# Tuning a nanobody against a REP-associated tyrosine transposase

The surface this nanobody covers is a stretch of β-strands, bordered by arginine-bearing loops and a helical patch rich in aromatic rings. It belongs to a REP-associated tyrosine transposase from Gammaproteobacteria. All the structures and changes in binding described here come from calculation, not experiment.

Target sequence: MSRYRRAHVPGATYFFTVNLLNRRSDLLVRHVDLLRETVRATRSRHPFHIDAWVVLPDHMHCVWTLPDGNADFALRWKVIKFAFARRLPKTEILTATQRSRGERGIWQRRYWEHLIQDELDYRHHVDYVHRKYAIHEHHLLTAGCFV

Starting nanobody sequence: QVQLQESGGGLVQAGGSLTLSCAVSGLTSSVNALGWFRQAPGKEREFVAAIDRISSSTYYTDSVKGRFTISRDNAKNTVFLQMNSLKPEDTAVYYCAAFSGGTSSFDFGVDAVDYWGQGTQVTVSS

In silico complex, binder last:
Amino acid sequence: MSRYRRAHVPGATYFFTVNLLNRRSDLLVRHVDLLRETVRATRSRHPFHIDAWVVLPDHMHCVWTLPDGNADFALRWKVIKFAFARRLPKTEILTATQRSRGERGIWQRRYWEHLIQDELDYRHHVDYVHRKYAIHEHHLLTAGCFV
Amino acid sequence: QVQLQESGGGLVQAGGSLTLSCAVSGLTSSVNALGWFRQAPGKEREFVAAIDRISSSTYYTDSVKGRFTISRDNAKNTVFLQMNSLKPEDTAVYYCAAFSGGTSSFDFGVDAVDYWGQGTQVTVSS
């Protein structure tokens, strides 16, 4: 069984780190079921393969493989971030200044993205995600982040 | 709390070399790359070099390619910038930087930096 899929799936594979705006928060783990639901719904409408995903209190890391001919990870993140932020309880809503930024009042505006270059690069990033899960095993994984 | 402390700056003659160091503490998994920016008098802070924490891939602004080398000692949580063939145009305050998010691959603007060091002066005399 191949553990590296770039050669068999023509779409690109990416590594992401996505952060909350509030870096002292544990919001992602407190609402991990909501996050899992939003990812599942997003994948239904905008398919992608989850190679690895770990959710930490204030940020997450993942490796995705996008469908052939479709590289729009920005749309997928926009949908996930918006759907998650919209459904949070009002007690989680940030200040008026942060709220005027919409879903970005919850999320750091930009995220880290890295196009996977080759099999060694893929292994390094997937292993990184798995190590973060092993170190933080008291934190739950989201939907589709089974290692 | 991520803390970055630079050292190794100073005065050097054109054609000379310096090694900058950045001691990093409190580094969390939300930080994806470490690097260096510089700010010359009267100018905006500009990207110099970065190293990816996972892949160890390195990135350089064009004006320093072939002269500067970024490296990292994972055991000591230290990032280095080896600066060779220094020119008067390299005179600046050099800042260590940590990128936690908001950076597309190969786009290292100031808006992608979450944590800055205090800066160390490098002066290259002609």
């Amino acid at each position: 069984m191949s553990r590296y899929r770039r050669a068999h799936v023509p779409g690109a594979t990416y590594f992401f780190t996505v952060n909350l705006l509030n870096r002292r928060s544990d919001l992602l783990v407190r609402h991990v079921d909501l996050l899992r639901e939003t990812v599942r719904a997003t994948r239904s409408r905008h398919p992608f393969h989850i190679d690895a995903w770990v959710v930490l209190p204030d940020h997450m890391h993942c490796v995705w493989t996008l469908p052939d001919g479709n590289a729009d990870f920005a749309l997928r993140w926009k949908v996930i971030k918006f759907a998650f932020a919209r459904r949070l309880p009002k007690t989680e809503i940030l200040t008026a200044t942060q709220r005027s930024r919409g879903e970005r009042g919850i999320w750091q505006r930009r995220y880290w993205e890295h196009l996977i270059q080759d099999e060694l690069d893929y292994r390094h990033h997937v292993d990184y995600v798995h190590r973060k899960y092993a170190i933080h095993e008291h934190h739950l994984l989201t939907a589709g982040c089974f290692v | 709390q991520v803390q970055l402390q630079e050292s190794g700056g100073g005065l050097v003659q054109a054609g000379g070399s310096l090694t900058l160091s950045c001691a990093v503490s409190g580094l969390t998994s939300s930080v994806n790359a470490l690097g260096w920016f510089r700010q010359a008098p009267g100018k905006e802070r500009e990207f110099v070099a970065a190293i990816d924490r996972i892949s160890s891939s390195t990135y350089y602004t064009d004006s320093v390619k072939g002269r500067f080398t970024i490296s990292r000692d994972n055991a000591k949580n230290t990032v280095f910038l080896q600066m060779n063939s220094l020119k008067p145009e390299d005179t600046a305050v050099y800042y260590c930087a940590a990128f936690s998010g908001g950076t597309s691959s190969f786009d290292f603007g100031v808006d992608a930096v979450d944590y800055w060091g205090q800066g160390t002066q490098v002066t290259v005399s002609s």

Residues are numbered sequentially along each chain, not by an antibody scheme. In the starting model, the binder's CDR1 lies against target T17, R23, H59 and W112. CDR2 sets I54 among the rings of target F15, H124, H125 and Y128, while CDR3 runs beside target residues 110 to 113 and reaches R23. Each candidate is built from the incumbent, the best design so far, and compared with it.

## The CDR loops along the target's strands

Candidate 1 combines S30→V in CDR1, S55→N in CDR2 and S100→T in CDR3. Binder S30 hydrogen-bonds to target R23 and rests against H59. Binder S55 only grazes target D121 and H125, and S100 brushes T17, N19, R23 and Q108. The combination is computed to be strongly unfavorable. No reliable binding pose emerges, so there are no new contacts to explain the loss, and the starting design remains the incumbent.

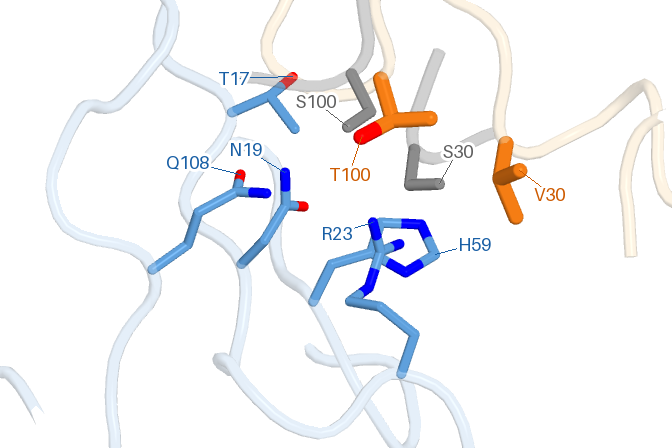
S30→V and S100→T overlaid on the starting pose near target N19, R23, H59 and Q108, with old side chains in gray, new ones in orange and target residues in blue. Dashes in these pictures mark polar contacts in a single prediction; some don't hold up in repeat predictions, and the text doesn't count them.

Candidate 2 makes A33→T in CDR1, with F99→L and S105→F in CDR3. Binder A33 sits against target W112, F99 has no consistent partner, and S105 skims target E113. This design underperforms badly in silico and is dropped. Its placement on the target is uncertain. Larger side chains at 33 or 105 might crowd the interface, but the three changes cannot be judged separately.

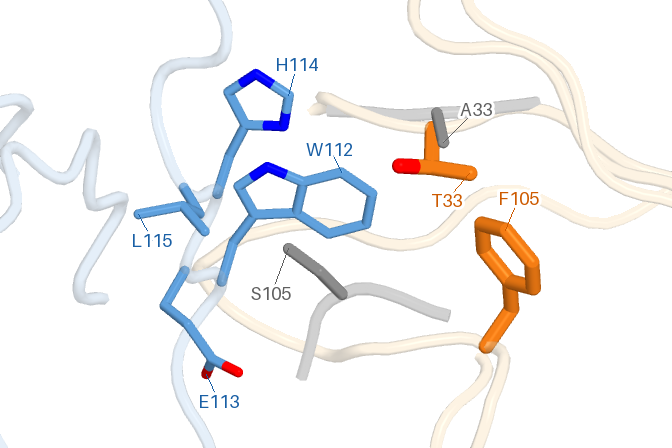
A33→T and S105→F overlaid on the starting pose beside target W112, E113, H114 and L115.

Candidate 3 pairs S30→V with S100→T, again altering the binder serine bonded to target R23 and the one that brushes N19 and Q108. It is predicted to bind far more weakly, with no dependable pose. In the starting background, then, this pair is harmful even without S55→N, though neither member has been tested alone.

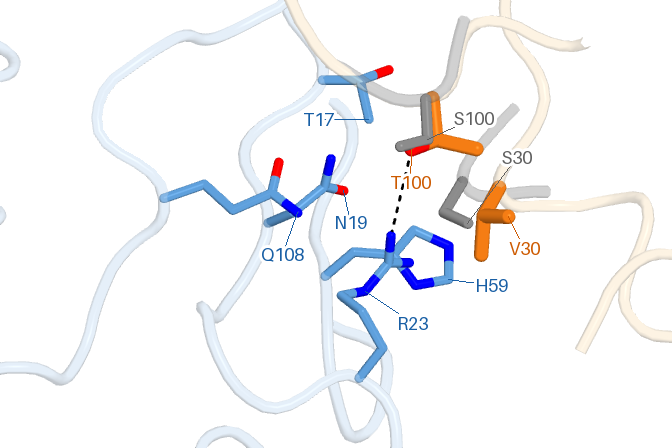
S30→V and S100→T near target T17, N19, R23, H59 and Q108.

Candidate 4 joins S30→V to two CDR3 substitutions, T103→S and D114→E. Besides the S30 contacts with target R23 and H59, these involve binder T103, which lightly touches target R110 and E113, and binder D114, which forms a salt bridge with R23 and a hydrogen bond to Q108. The calculation favors this design, and it becomes the incumbent with all three changes.

V30 gives up the hydrogen bond but nestles against target N19, R23 and H59. S103 hydrogen-bonds to target E113, and the longer E114 keeps the R23 salt bridge while losing the Q108 bond. Binder S100 gains a backbone bond to target Q108, and S104 pairs its backbone with target E113 and leans on H114, although binder S29 loses contacts with H61 and K132. A better-seated CDR3 may explain the gain, but no single substitution can claim it.

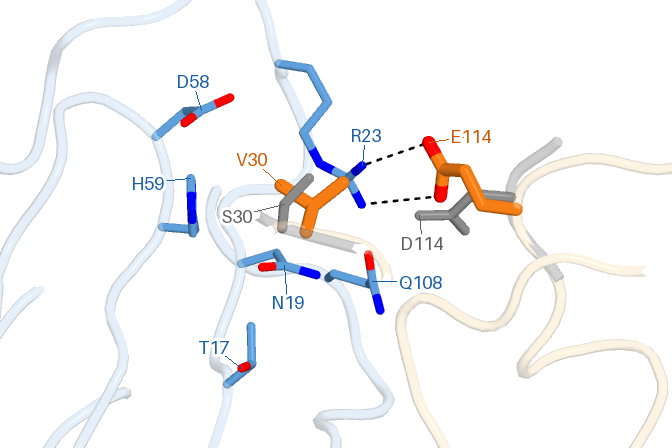
S30→V and D114→E with target N19, R23, H59 and Q108.

## CDR3 and the contact with target R23

Candidate 5 carries only G102→S. In the incumbent, this CDR3 glycine makes backbone-to-backbone hydrogen bonds with target Y111 and E113, much as neighboring β-strands do. Predicted binding is essentially unchanged, so glycine stays. The serine preserves those bonds and touches target W112, as does binder D52, and S104 bonds further with target E113. However, binder V30 slips away from R23 and S104 from target H114. These shifts seem to cancel, and the backbone pairing appears to tolerate a small side chain.

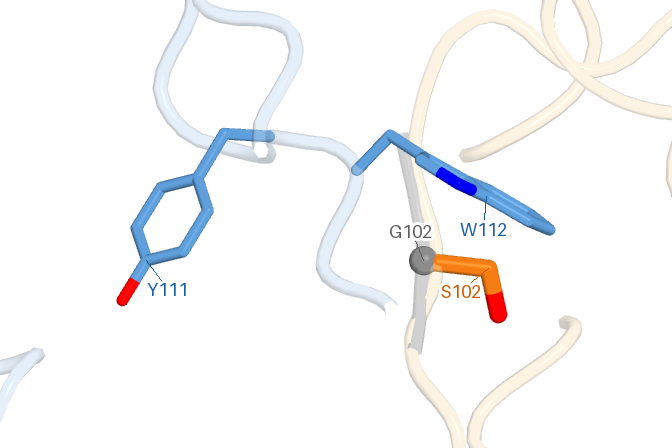
G102→S beside target Y111 and W112.

Candidate 6 is E114→S, at the binder glutamate that forms the salt bridge with target R23. The substitution is expected to reduce affinity sharply and is not kept. Serine makes only glancing contact with R23 and Q108. Being short and uncharged, it cannot replace a carboxylate facing an arginine, and since nothing else was substituted, the missing salt bridge is the likely cause.

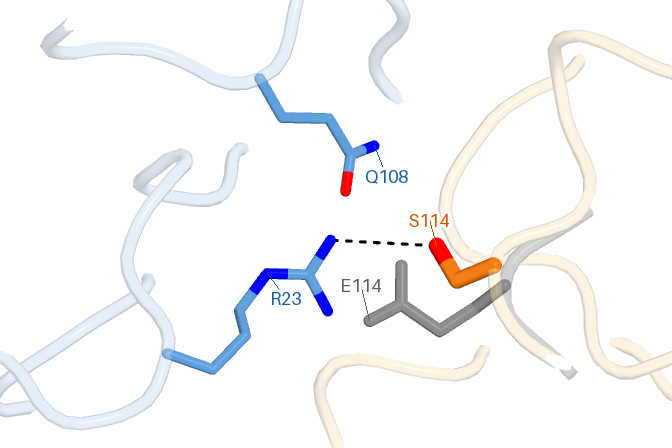
E114→S facing target R23 and Q108.

## CDR1 and CDR2 between the strands and the helical patch

Candidate 7 brings together N32→Q, S57→D and S103→T. Binder N32, in CDR1, hydrogen-bonds to target T17 and fits against T17 and W112. S57 in CDR2 has no lasting contact, while S103 bonds to target E113. The calculation strongly disfavors the trio, which is set aside without a credible pose. Glutamine's extra methylene could push the amide past T17, but the other two changes may be just as responsible.

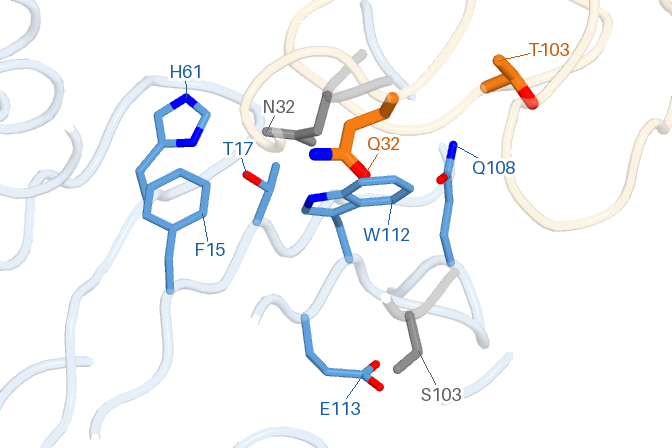
N32→Q and S103→T near target F15, T17, W112 and E113.

Candidate 8 changes one residue in each CDR: V30→T, D52→S and G101→D. Binder V30 lies against target N19, R23 and H59. D52 is at the fringe of target W112, H114 and H125, and G101 passes lightly over target Q108, R110, Y111 and W112. The design is predicted to bind much more weakly, and the incumbent stands. With no settled pose the cause is open, though an aspartate at 101 might lack room so close to the target.

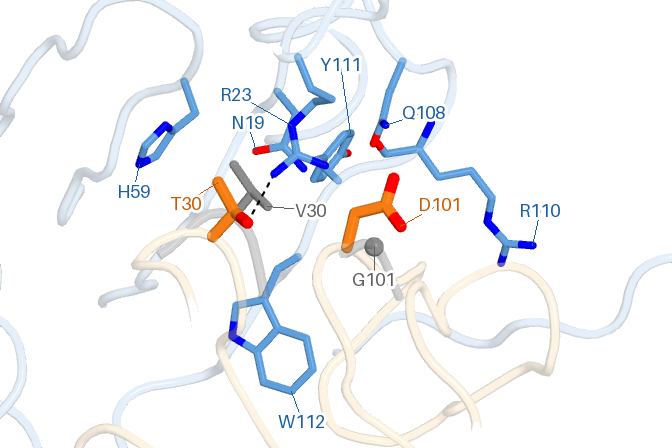
V30→T and G101→D near target N19, R23, H59, R110, Y111 and W112.

Candidate 9 makes S55→N alone, at the CDR2 serine that just reaches target D121 and H125. It outperforms the incumbent in silico and takes its place. Asparagine hydrogen-bonds to D121 and rests on H125, so its longer side chain probably spans a gap that serine leaves open. The same substitution was part of candidate 1, which shows how a poor combination can conceal a useful change.

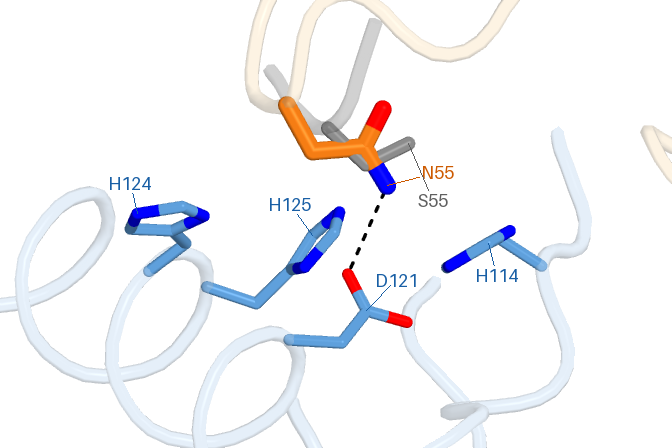
S55→N with target H114, D121, H124 and H125.

Candidate 10 returns to CDR3 with A112→W and E114→Q. Binder A112 has marginal contact with target R110, and E114 holds the salt bridge to target R23. The pair is computed to be unfavorable and is discarded. The new tryptophan does lie against R110, but binder D107 loses its salt bridge to that arginine, and Q114 merely skirts R23 and Q108. Glutamine has glutamate's length without its charge, so the result fits a need for an acid here, although the tryptophan may share the blame.

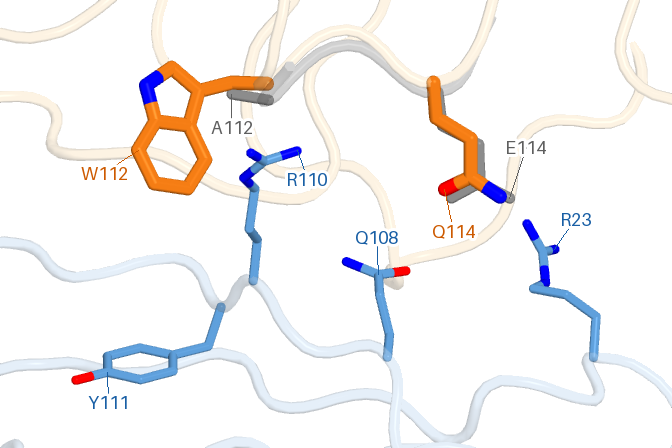
A112→W and E114→Q with target R23, Q108, R110 and Y111.

Candidate 11 is I54→Y, at the CDR2 isoleucine tucked against target F15, H125 and Y128. This single substitution is expected to reduce affinity greatly, so isoleucine is retained. The tyrosine variant cannot be placed with confidence. A patch lined with rings need not welcome another: a compact, branched side chain seems to fit here, whereas a long, rigid phenol probably does not.

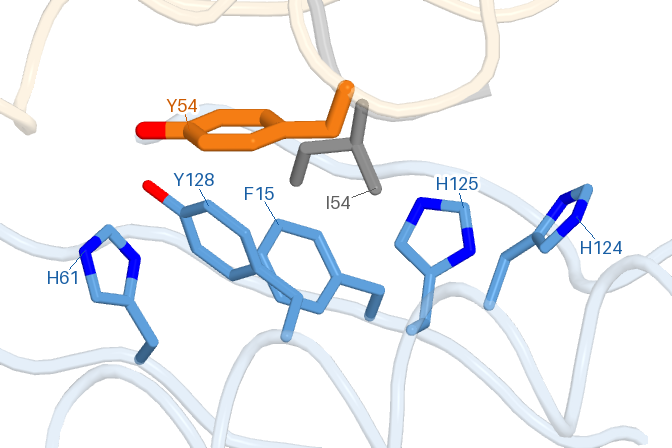
I54→Y overlaid on the incumbent's pose among target F15, H61, H124, H125 and Y128.

## CDR3 and its neighbors along the target's backbone

Candidate 12 combines Y59→L in CDR2 with G102→R in CDR3. Binder Y59 makes faint contact with target H114, and G102 pairs with the backbone of target Y111 and E113. The design falls far behind the incumbent in silico and yields no trustworthy pose. Serine was tolerated at 102, but arginine is much bulkier and brings a positive charge near target R110. That is a plausible cause, though Y59→L cannot be cleared.

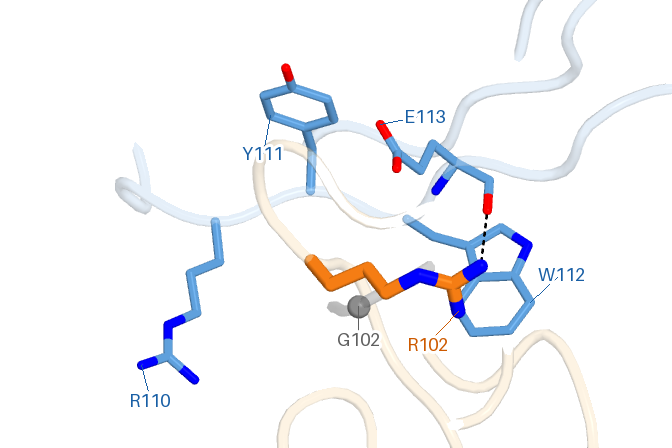
G102→R beside target R110, Y111, W112 and E113.

Candidate 13 makes V30→S, N55→G and E114→D. Binder V30 contacts target N19, R23 and H59, and its backbone now bonds to N19. N55 engages target D121 and H125, and E114 pairs with R23. This set is strongly disfavored by the calculation and goes no further. There is no convincing pose to inspect. Glycine removes the amide that helped in candidate 9, but S30 and D114 both supported a pose in the starting design, so the contacts do not fully explain the size of the loss.

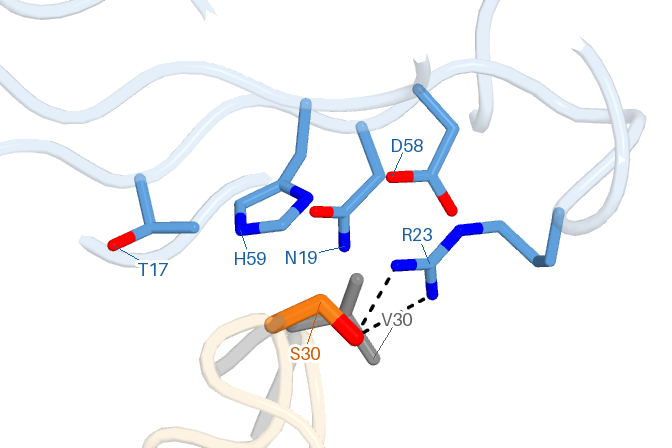
V30→S near target T17, N19, R23, D58 and H59.

Candidate 14 alters CDR3 with G101→N and S103→R. Binder G101 skims target Q108 and R110 through W112, while S103 hydrogen-bonds to target E113. The design is predicted to bind more weakly, leaving the incumbent in place. Yet N101 settles against target R110 and Y111, R103 forms a salt bridge with E113, and binder S29 regains its backbone bond to H61. The cost may lie in the backbone bonds lost from binder V30 to target N19 and from binder S100 to target Q108. New side-chain contacts need not pay off if they displace a loop.

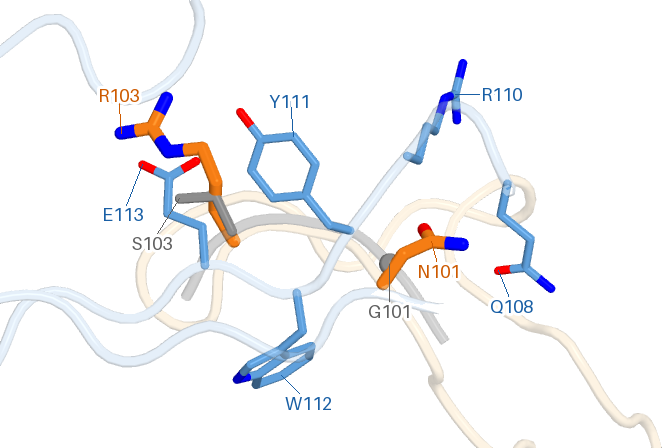
G101→N and S103→R with target Q108, R110, Y111, W112 and E113.

Candidate 15 pairs S100→T with F106→G, both in CDR3. Binder S100 makes backbone hydrogen bonds to target N19 and Q108 and also bonds to Q108 through its side chain, while F106 has no regular target contact. The pair is expected to enhance affinity and becomes the incumbent.

T100 keeps its bonds to Q108, G106 still has no steady partner, and the backbone bonds from binder positions 30 and 100 to target N19 disappear. The contacts therefore do not explain the gain, which may come from a change in loop shape. V30 and T100, so costly together in candidate 3, coexist here, suggesting that their effect depends on the surrounding sequence.

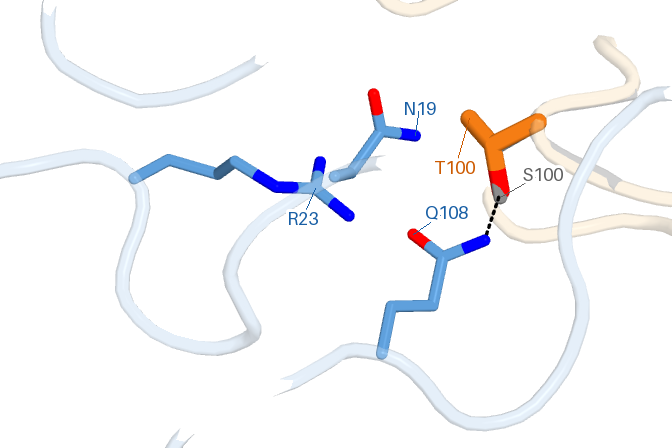
S100→T with target N19, R23 and Q108.

## The whole interface

Candidate 15 is the best design overall, carrying S30→V, S55→N, S100→T, T103→S, F106→G and D114→E. It is predicted to bind far more tightly than the starting nanobody, and its interface is modelled with confidence.

Final nanobody sequence: QVQLQESGGGLVQAGGSLTLSCAVSGLTSVVNALGWFRQAPGKEREFVAAIDRINSSTYYTDSVKGRFTISRDNAKNTVFLQMNSLKPEDTAVYYCAAFTGGSSSGDFGVDAVEYWGQGTQVTVSS

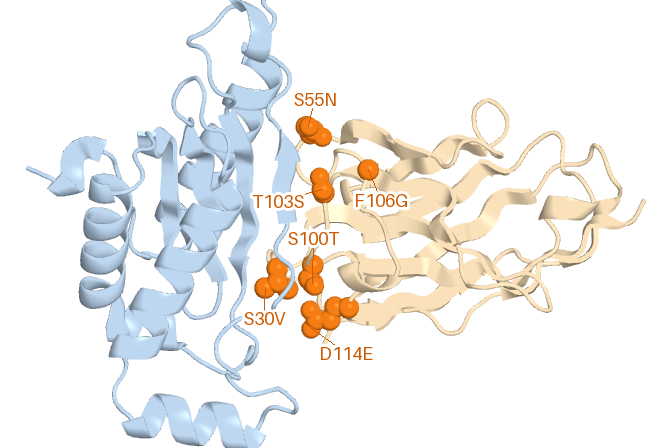
The whole final complex, with the target in pale blue, the binder in pale orange and side chains that differ from the start as orange spheres.

The predictions favor a binder that meets the target's arginines with acids: glutamate at binder position 114 for target R23, and aspartates at 107 and 111 for R110. At the helical patch they favor a compact hydrophobe at 54 and an asparagine at 55 that reaches target D121. Single substitutions give the firmest evidence for positions 54, 55 and 114.

Along the strands, the favored design keeps binder 101 to 104 small, with 102 and 104 pairing with the target's backbone, S103 bonding to target E113 and T100 to Q108. Binder N32, A33, S104 and F108 surround target W112, and N32 also bonds to T17. Binder V30 lies against target N19, R23 and H59, while S29 bonds to H59 and H61.

The predictions argue against removing the charge at binder 114 or placing tyrosine at 54 and, less certainly, against bulky side chains at 101 to 103. They also favor judging a substitution again when its background changes, since a residue that belongs to a weak combination can belong to a strong one too.